Substitutions in a minibinder against a DUF6951 family protein

The target is a DUF6951 family protein from Candidatus Methanomassiliicoccus intestinalis.

Target sequence: MATVVAHMRICDKTHTITATKRSDGDLEIKIASDCPKVAAYGENLGTLSLLDITDYEHSKINAAEMRKDISPTCISPIAIFNAAWLEMGMISQSLAQKVKENSIEFKSEEL

Starting binder sequence: SRLERIIAIMRQVLDNLDPEDAEKAFETFKSLLDEVKKENDPDDPELRRFLREAEEILDQFEELIKQNQ

Co-folded model of the target and the binder:
């Protein structure tokens, strides 16, 4: 299994996402979140196919009905892709262990 | 197209993996090709083009795996 943690500092929420490869080749997604909307999103996603993590346009992760209550600035959908890609070997394990994180950093002197 | 975007993902993964990690990605993409075949008409020219391009990329994964052995 692979686990990623999304820290949404702007709304002060944490999403813990675990992707597990099933014996049939599909992925089980579990989300533990202190955001009720993201927690519900994770429950509704359930099992993902390999097409769900490679065909972004037709993915359940990006489906309008799945994301309708999710802020467009929420990184939980991206975190699901990252957890799934890590579990399935589409992200280098050694590089992930070395760099540990990706980030979005607000860079304005006038903030 | 949908299939062209999947090819782009496979190339991105190939370009960004260390050789030590290539075997798992290779097996994943072989399974992905099976999923794509199930959802498409076997006589579709776009599917045939996709499979040719995907097999070329899988060959490059195999070369990467060999170099790590």
């Amino acid at each position: 299994m692979a686990t990623v943690v999304a820290h949404m500092r702007i709304c002060d929420k944490t999403h813990t996402i675990t992707a597990t490869k099933r014996s049939d080749g599909d992925l089980e997604i579990k989300i533990a979140s202190d955001c009720p909307k993201v927690a519900a999103y994770g429950e509704n996603l359930g099992t993902l196919s390999l097409l769900d993590i490679t065909d972004y346009e037709h993915s359940k992760i990006n489906a309008a009905e799945m994301r309708k209550d999710i802020s467009p600035t929420c990184i939980s959908p991206i975190a699901i892709f990252n957890a799934a890609w890590l579990e399935m070997g589409m992200i280098s394990q050694s590089l992930a262990q070395k760099v540990k994180e990706n980030s979005i950093e607000f860079k304005s002197e006038e903030l | 197209s949908r299939l062209e975007r999947i090819i782009a993902i496979m190339r991105q993964v190939l370009d960004n993996l260390d050789p030590e990690d290539a075997e798992k990605a290779f097996e994943t993409f072989k399974s992905l090709l099976d999923e794509v075949k199930k959802e498409n008409d076997p006589d579709d020219p776009e599917l045939r083009r996709f499979l040719r391009e995907a097999e070329e990329i899988l060959d490059q994964f195999e070369e990467l795996i060999k170099q790590n052995q």

All structures and effects on binding described here are computed predictions, not laboratory measurements.

Problem: The starting binder is the first baseline. Its Q12 grazes target W85, and its L32, on helix 2, rests against target L50, L51 and T54. How does a variant with Q12E and L32K fare?

Solution: Predicted binding is greatly reduced, and the baseline is kept. The variant cannot be placed reliably on the target. Putting a charged lysine against nonpolar leucines is a plausible cause, although the two substitutions are not tested separately.

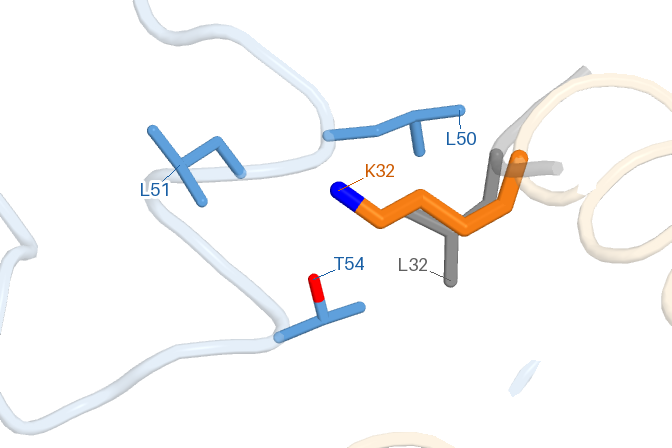
L32K beside target L50, L51 and T54, with the old side chain in gray, the new one in orange and target residues in blue. Dashes in these pictures mark polar contacts in a single prediction; the discussion ignores those that don't recur across predictions.

Problem: Binder F29, on helix 2, lies against target M90. What happens when F29Y adds a hydroxyl to the ring?

Solution: The variant ranks worse and is dropped. Tyrosine still meets M90, so the contacts do not explain the loss. Its hydroxyl may be poorly accommodated in nonpolar surroundings.

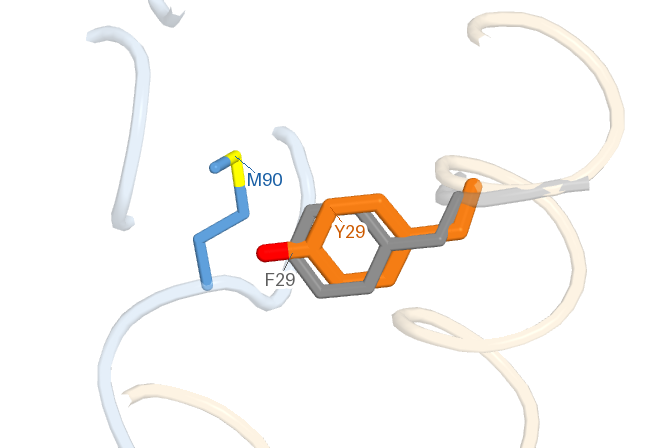
F29Y beside target M90.

Problem: Binder I6, on helix 1, brushes target L51, T54 and D55, while E39, on helix 2, leans on target L51. What is the effect of I6T with E39Y?

Solution: The calculation disfavors the pair, so neither is kept. Y39 retains the contact with L51, but T6 has no lasting contact with the target. Losing nonpolar bulk at position 6 may matter, though either substitution could be responsible.

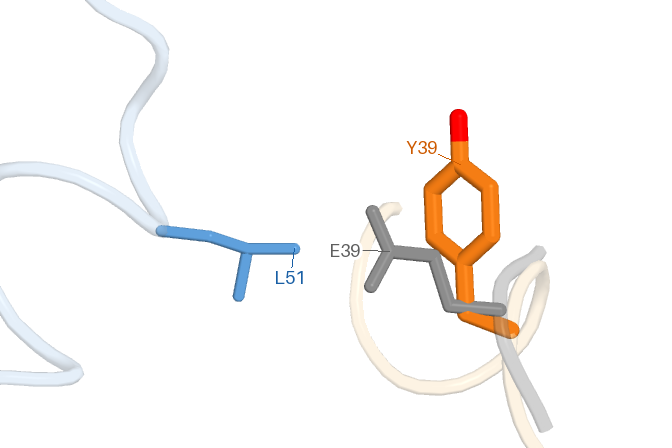
E39Y beside target L51.

Problem: Binder D18, in the loop between helices 1 and 2, forms a hydrogen bond with target S94. How does D18L compare?

Solution: Predicted binding is improved, and D18L enters the baseline. Leucine gives up that bond and only skims target S92, S94 and L95. Elsewhere, binder D21 gains a hydrogen bond to the backbone of S94, and binder E35 loses contact with target L51. Removing a nearby negative charge may let D21 settle better, which would make one hydrogen bond worth giving up.

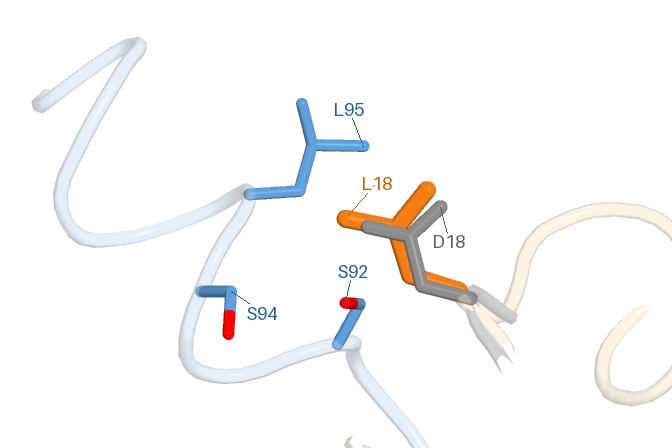
D18L with target S92, S94 and L95.

Problem: Binder I9, on helix 1, nestles against target T54, Y56 and W85. What does I9W do?

Solution: It is inferior by the score, and isoleucine stays. Tryptophan touches T54 and W85 and bonds to the T54 backbone, while binder E35 regains target L51, but the Y56 contact disappears. The large ring probably fits this site less well, despite its added hydrogen bond.

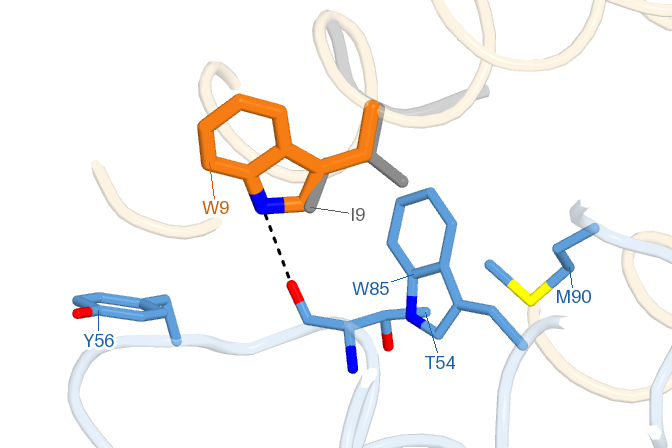
I9W with target T54, Y56, W85 and M90.

Problem: Binder I9 contacts target T54, Y56 and W85. Binder D21, on helix 2, hydrogen-bonds to target S92 and S94 and to the backbone of Q93 and S94. What follows from combining I9K and D21Y?

Solution: The variant ranks far worse and is discarded. No dependable arrangement of the complex emerges. Lysine brings charge to a largely nonpolar patch, and tyrosine cannot reproduce the bonding of a compact carboxylate, so either or both could account for the result.

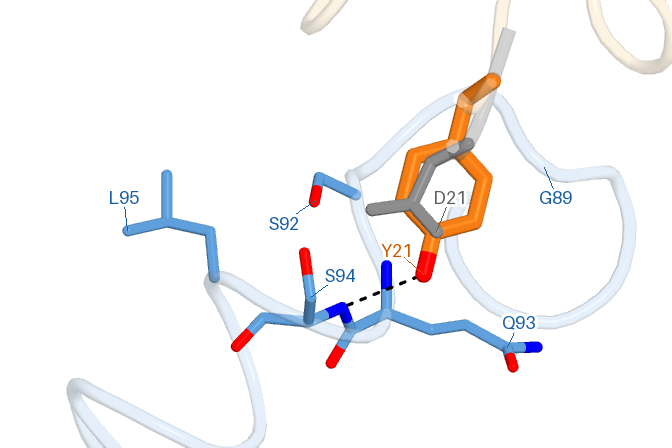
D21Y with target G89, S92, Q93, S94 and L95.

Problem: Binder V13, on helix 1, sits against target W85 and M90. V13T swaps a methyl group for a hydroxyl. How does the prediction respond?

Solution: V13T is predicted to destabilize the complex strongly, so valine remains. Threonine keeps M90 but loses W85, and binder D21 loses its bond to the backbone of target S94. Since valine and threonine have similar shapes, polarity is the likely problem.

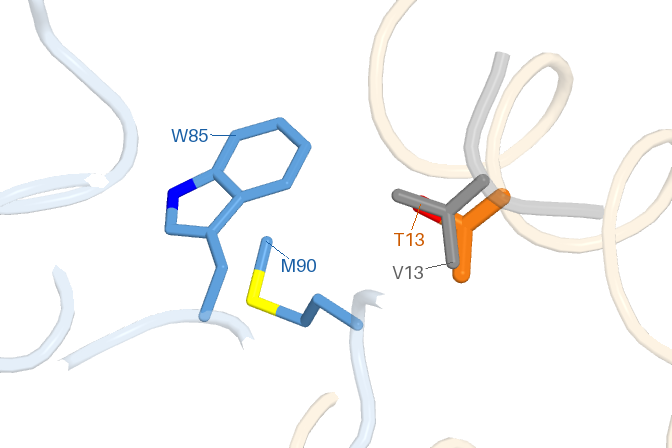
V13T with target W85 and M90.

Problem: Binder R2, early in helix 1, forms a salt bridge with target D55 and also touches target H58. What is the effect of R2N?

Solution: Predicted binding is essentially unchanged, and the baseline keeps R2. Asparagine lies against D55 and hydrogen-bonds to it, while binder L18 and E35 gain contact with target L95 and L51, respectively. The salt bridge seems replaceable by a neutral polar contact.

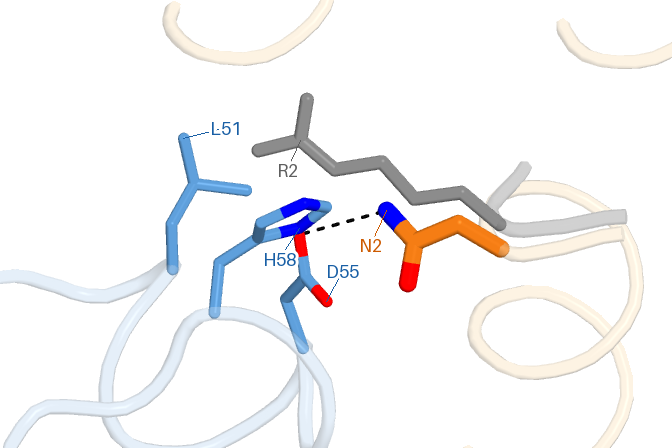
R2N with target L51, D55 and H58.

Problem: Binder L17, in the loop after helix 1, rests on target S92. How does L17Y fare?

Solution: It is strongly disfavored by the calculation and is not adopted. Yet tyrosine touches target G89, M90, I91 and S92 and bonds to the G89 backbone, and binder L18 settles against target S92, S94 and L95. These gains do not explain the outcome. The rigid ring may strain the loop, and more contacts need not mean a better fit.

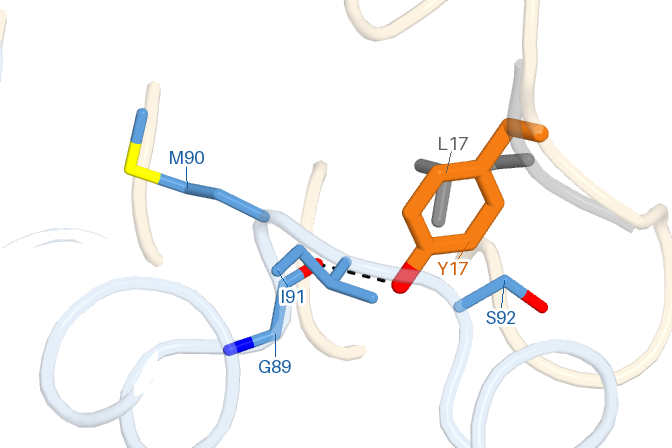
L17Y with target G89, M90, I91 and S92.

Problem: On binder helix 2, E35 touches target L50 and lies near the similarly charged target D26, while V36 just reaches target L51. What do E35F and V36L do together?

Solution: The variant ranks about level, so the baseline stands. F35 lies against L51, and L36 still only grazes it. Binder R5 gains a salt bridge to target D55, and binder L18 and D21 gain contact with target L95 and Q93, respectively. Any benefit from removing the charge repulsion may be offset by the added bulk.

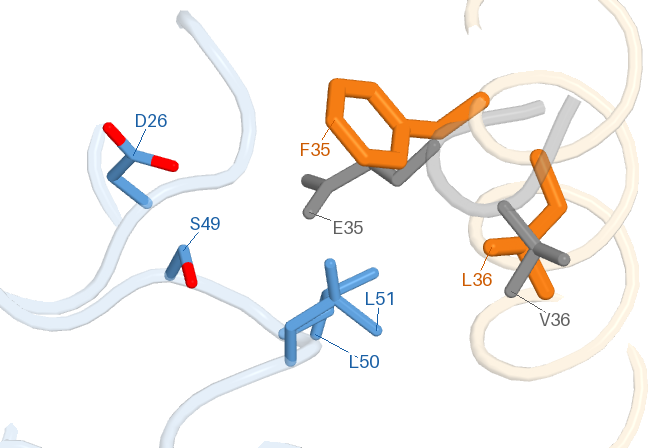
E35F and V36L with target D26, S49, L50 and L51.

Problem: Binder E35 still sits by target L50 and D26, and binder Q60, on helix 3, has no persistent target contact. What is the result of E35I with Q60A?

Solution: The variant is superior by the score, and both substitutions join the baseline. I35 meets target L50 and L51, while A60 stays out of the interface. Replacing a repelled charge with a moderately sized nonpolar group beside these leucines is a likely explanation. However, alanine favors helices and could also contribute, and neither substitution is tested alone.

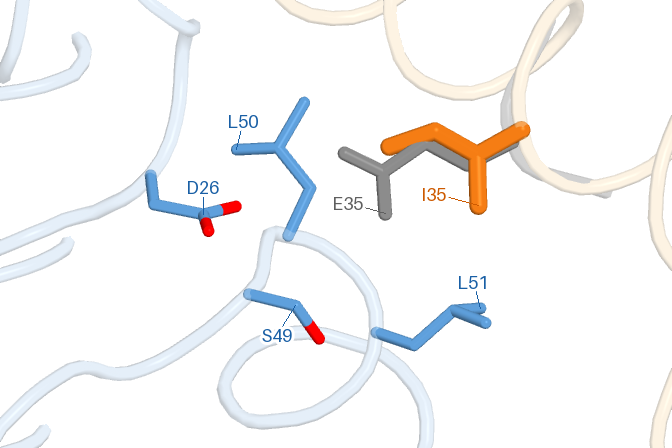
E35I with target D26, S49, L50 and L51.

Problem: In this baseline, binder I6 on helix 1 lies against target D55. What happens with I6S?

Solution: Predicted binding is sharply reduced, and I6 is retained. Serine makes no stable target contact, and binder D21 loses its bond to the backbone of target S94. As the earlier variant containing I6T also suggests, nonpolar bulk here may help hold helix 1 in place.

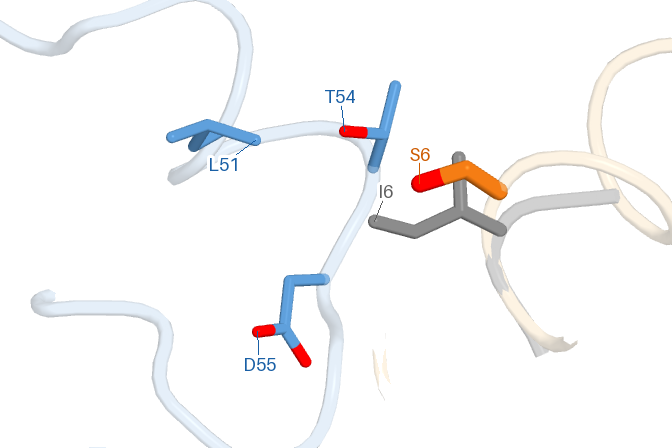
I6S with target L51, T54 and D55.

Problem: Binder K37, on helix 2, has no regular partner on the target. How does K37R compare?

Solution: The calculation favors neither version, and K37 stays. Arginine also makes no sustained contact and preserves the positive charge, which probably explains the tie.

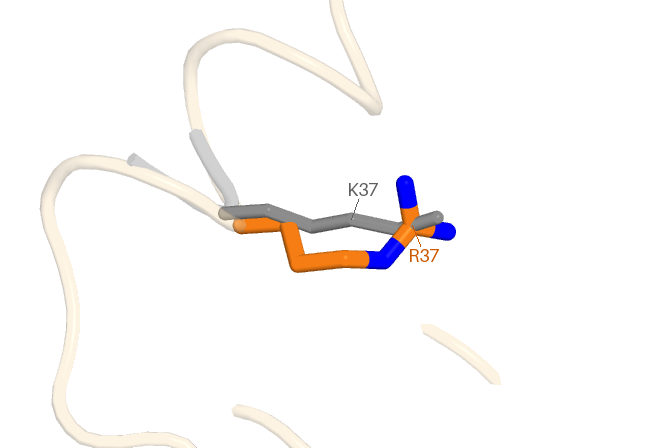
K37R, with no target residue near enough to be drawn.

Problem: Binder K24, on helix 2, hydrogen-bonds to the backbone of target E87 and lies along target M88 and G89. What does K24L do?

Solution: It leaves predicted binding about unchanged and is not carried forward. Leucine loses the hydrogen bond but still covers M88 and G89. This suggests that the hydrocarbon portion of lysine may matter more here than its charged tip.

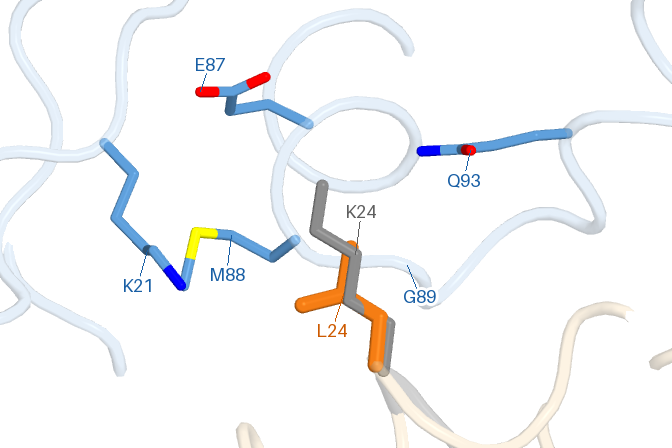
K24L with target K21, E87, M88, G89 and Q93.

Problem: The binder's loop residue L17 now touches target I91 and S92. What is the effect of L17M?

Solution: L17M is predicted to stabilize the complex and becomes part of the baseline. Methionine itself rests only on S92, but binder L18 gains target L95 and binder E20 gains target S94. Meanwhile, binder I6 loses target D55 and binder L32 loses target L51. A flexible, unbranched chain may let the loop sit more comfortably than either leucine or tyrosine does.

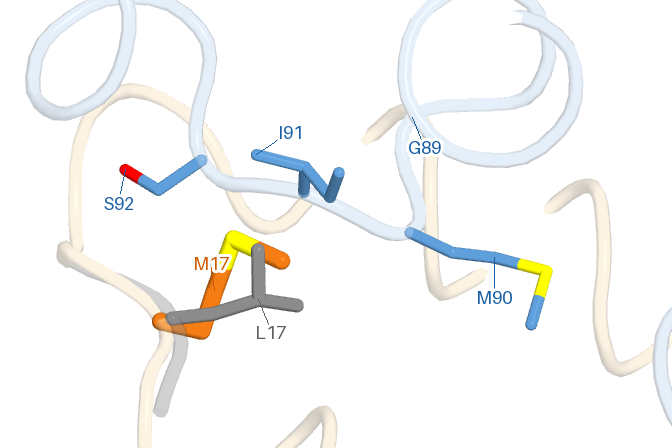
L17M with target G89, M90, I91 and S92.

Problem: Binder E39, on helix 2, makes only glancing contact with target L51. What happens when E39Q removes its charge?

Solution: The variant ranks about the same, and E39 remains. Glutamine is just as marginal a partner for L51, although binder L32 regains contact with that residue. Charge at this edge of the interface appears to matter little.

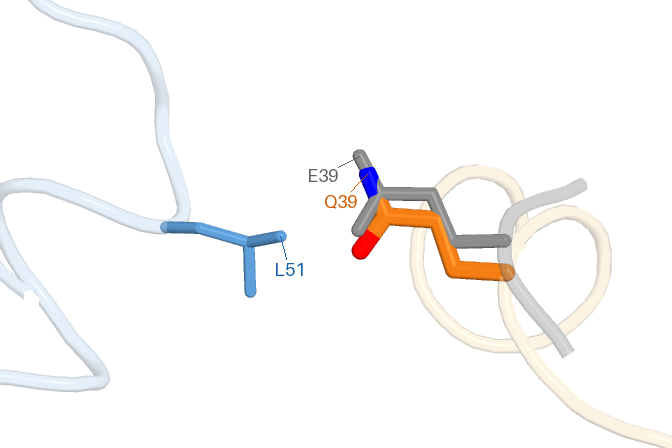
E39Q beside target L51.

Problem: Binder K30, on helix 2, does not consistently reach the target. How does K30Q fare?

Solution: It is roughly equal by the score, so the baseline holds. Glutamine does not engage the target either, and the positive charge here seems dispensable.

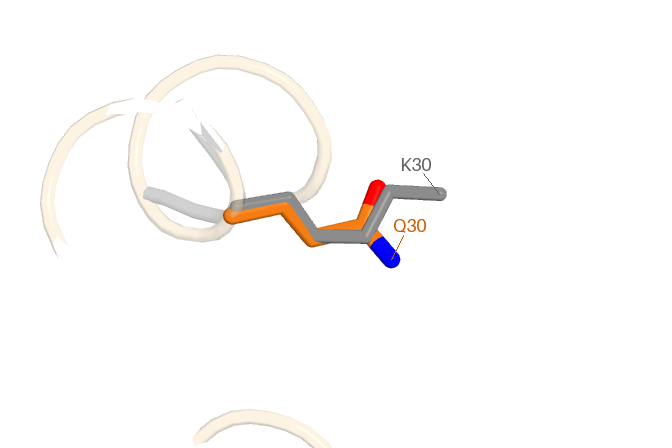
K30Q, with no target residue within drawing distance.

Problem: Binder K24 bonds to the backbone of target E87 and touches target M88 and G89, while binder E39 skims target L51. What results from K24Q with E39Q?

Solution: Predicted binding is effectively unchanged, and neither is adopted. Q24 preserves the lysine's contacts and adds a hydrogen bond to target Q93. Q39 still only brushes L51, which binder L32 contacts again. The extra bond may do little more than replace one with water, consistent with the tolerance for leucine at position 24.

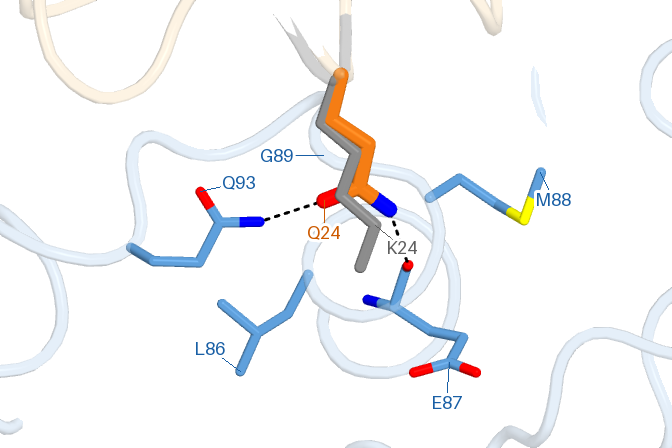
K24Q with target L86, E87, M88, G89 and Q93.

The best design overall carries L17M, D18L, E35I and Q60A. It ranks far better than the starting binder, and its interface is predicted with confidence.

Final binder sequence: SRLERIIAIMRQVLDNMLPEDAEKAFETFKSLLDIVKKENDPDDPELRRFLREAEEILDAFEELIKQNQ

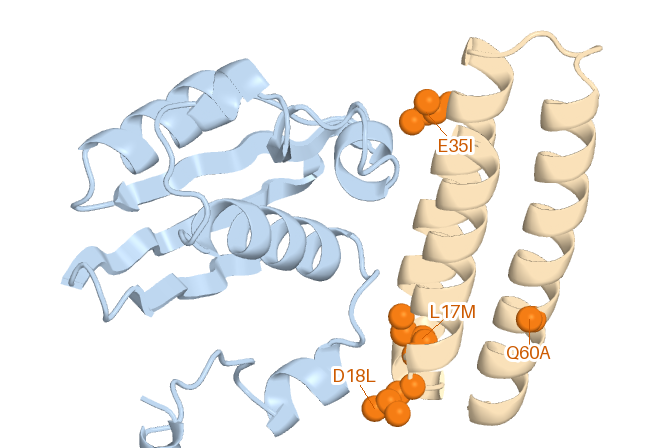
The final complex, with the target in pale blue, the binder in pale orange and side chains that differ from the start as orange spheres.

Against this target, the predictions favor a closely fitted nonpolar face. Binder I9 and V13 cover target T54, W85 and M90, binder F29 meets M90, and binder L32 and I35 cover target L50, L51 and T54. Isoleucine is also preferred at binder position 6, despite its modest contact. In the binder's loop, flexible methionine at 17 and leucine at 18 suit the target stretch from S92 to L95.

The modelled polar contacts center on binder D21, whose short acidic side chain bonds to target S92, Q93 and S94, and binder T28, which bonds to the backbone of target M88. Neither is varied alone, so their importance is inferred from the structure. Binder positions 2, 24, 30 and 37 tolerate the substitutions tried, and position 39 accepts glutamine.

The predictions disfavor small polar residues at binder positions 6 and 13, an added hydroxyl at 29, and large aromatic rings at 9 and 17. Paired substitutions also suggest avoiding lysine at 9 or 32, tyrosine at 21, and a negative charge at 35 near target D26. Matching side-chain size and polarity to each site is favored over simply adding contacts.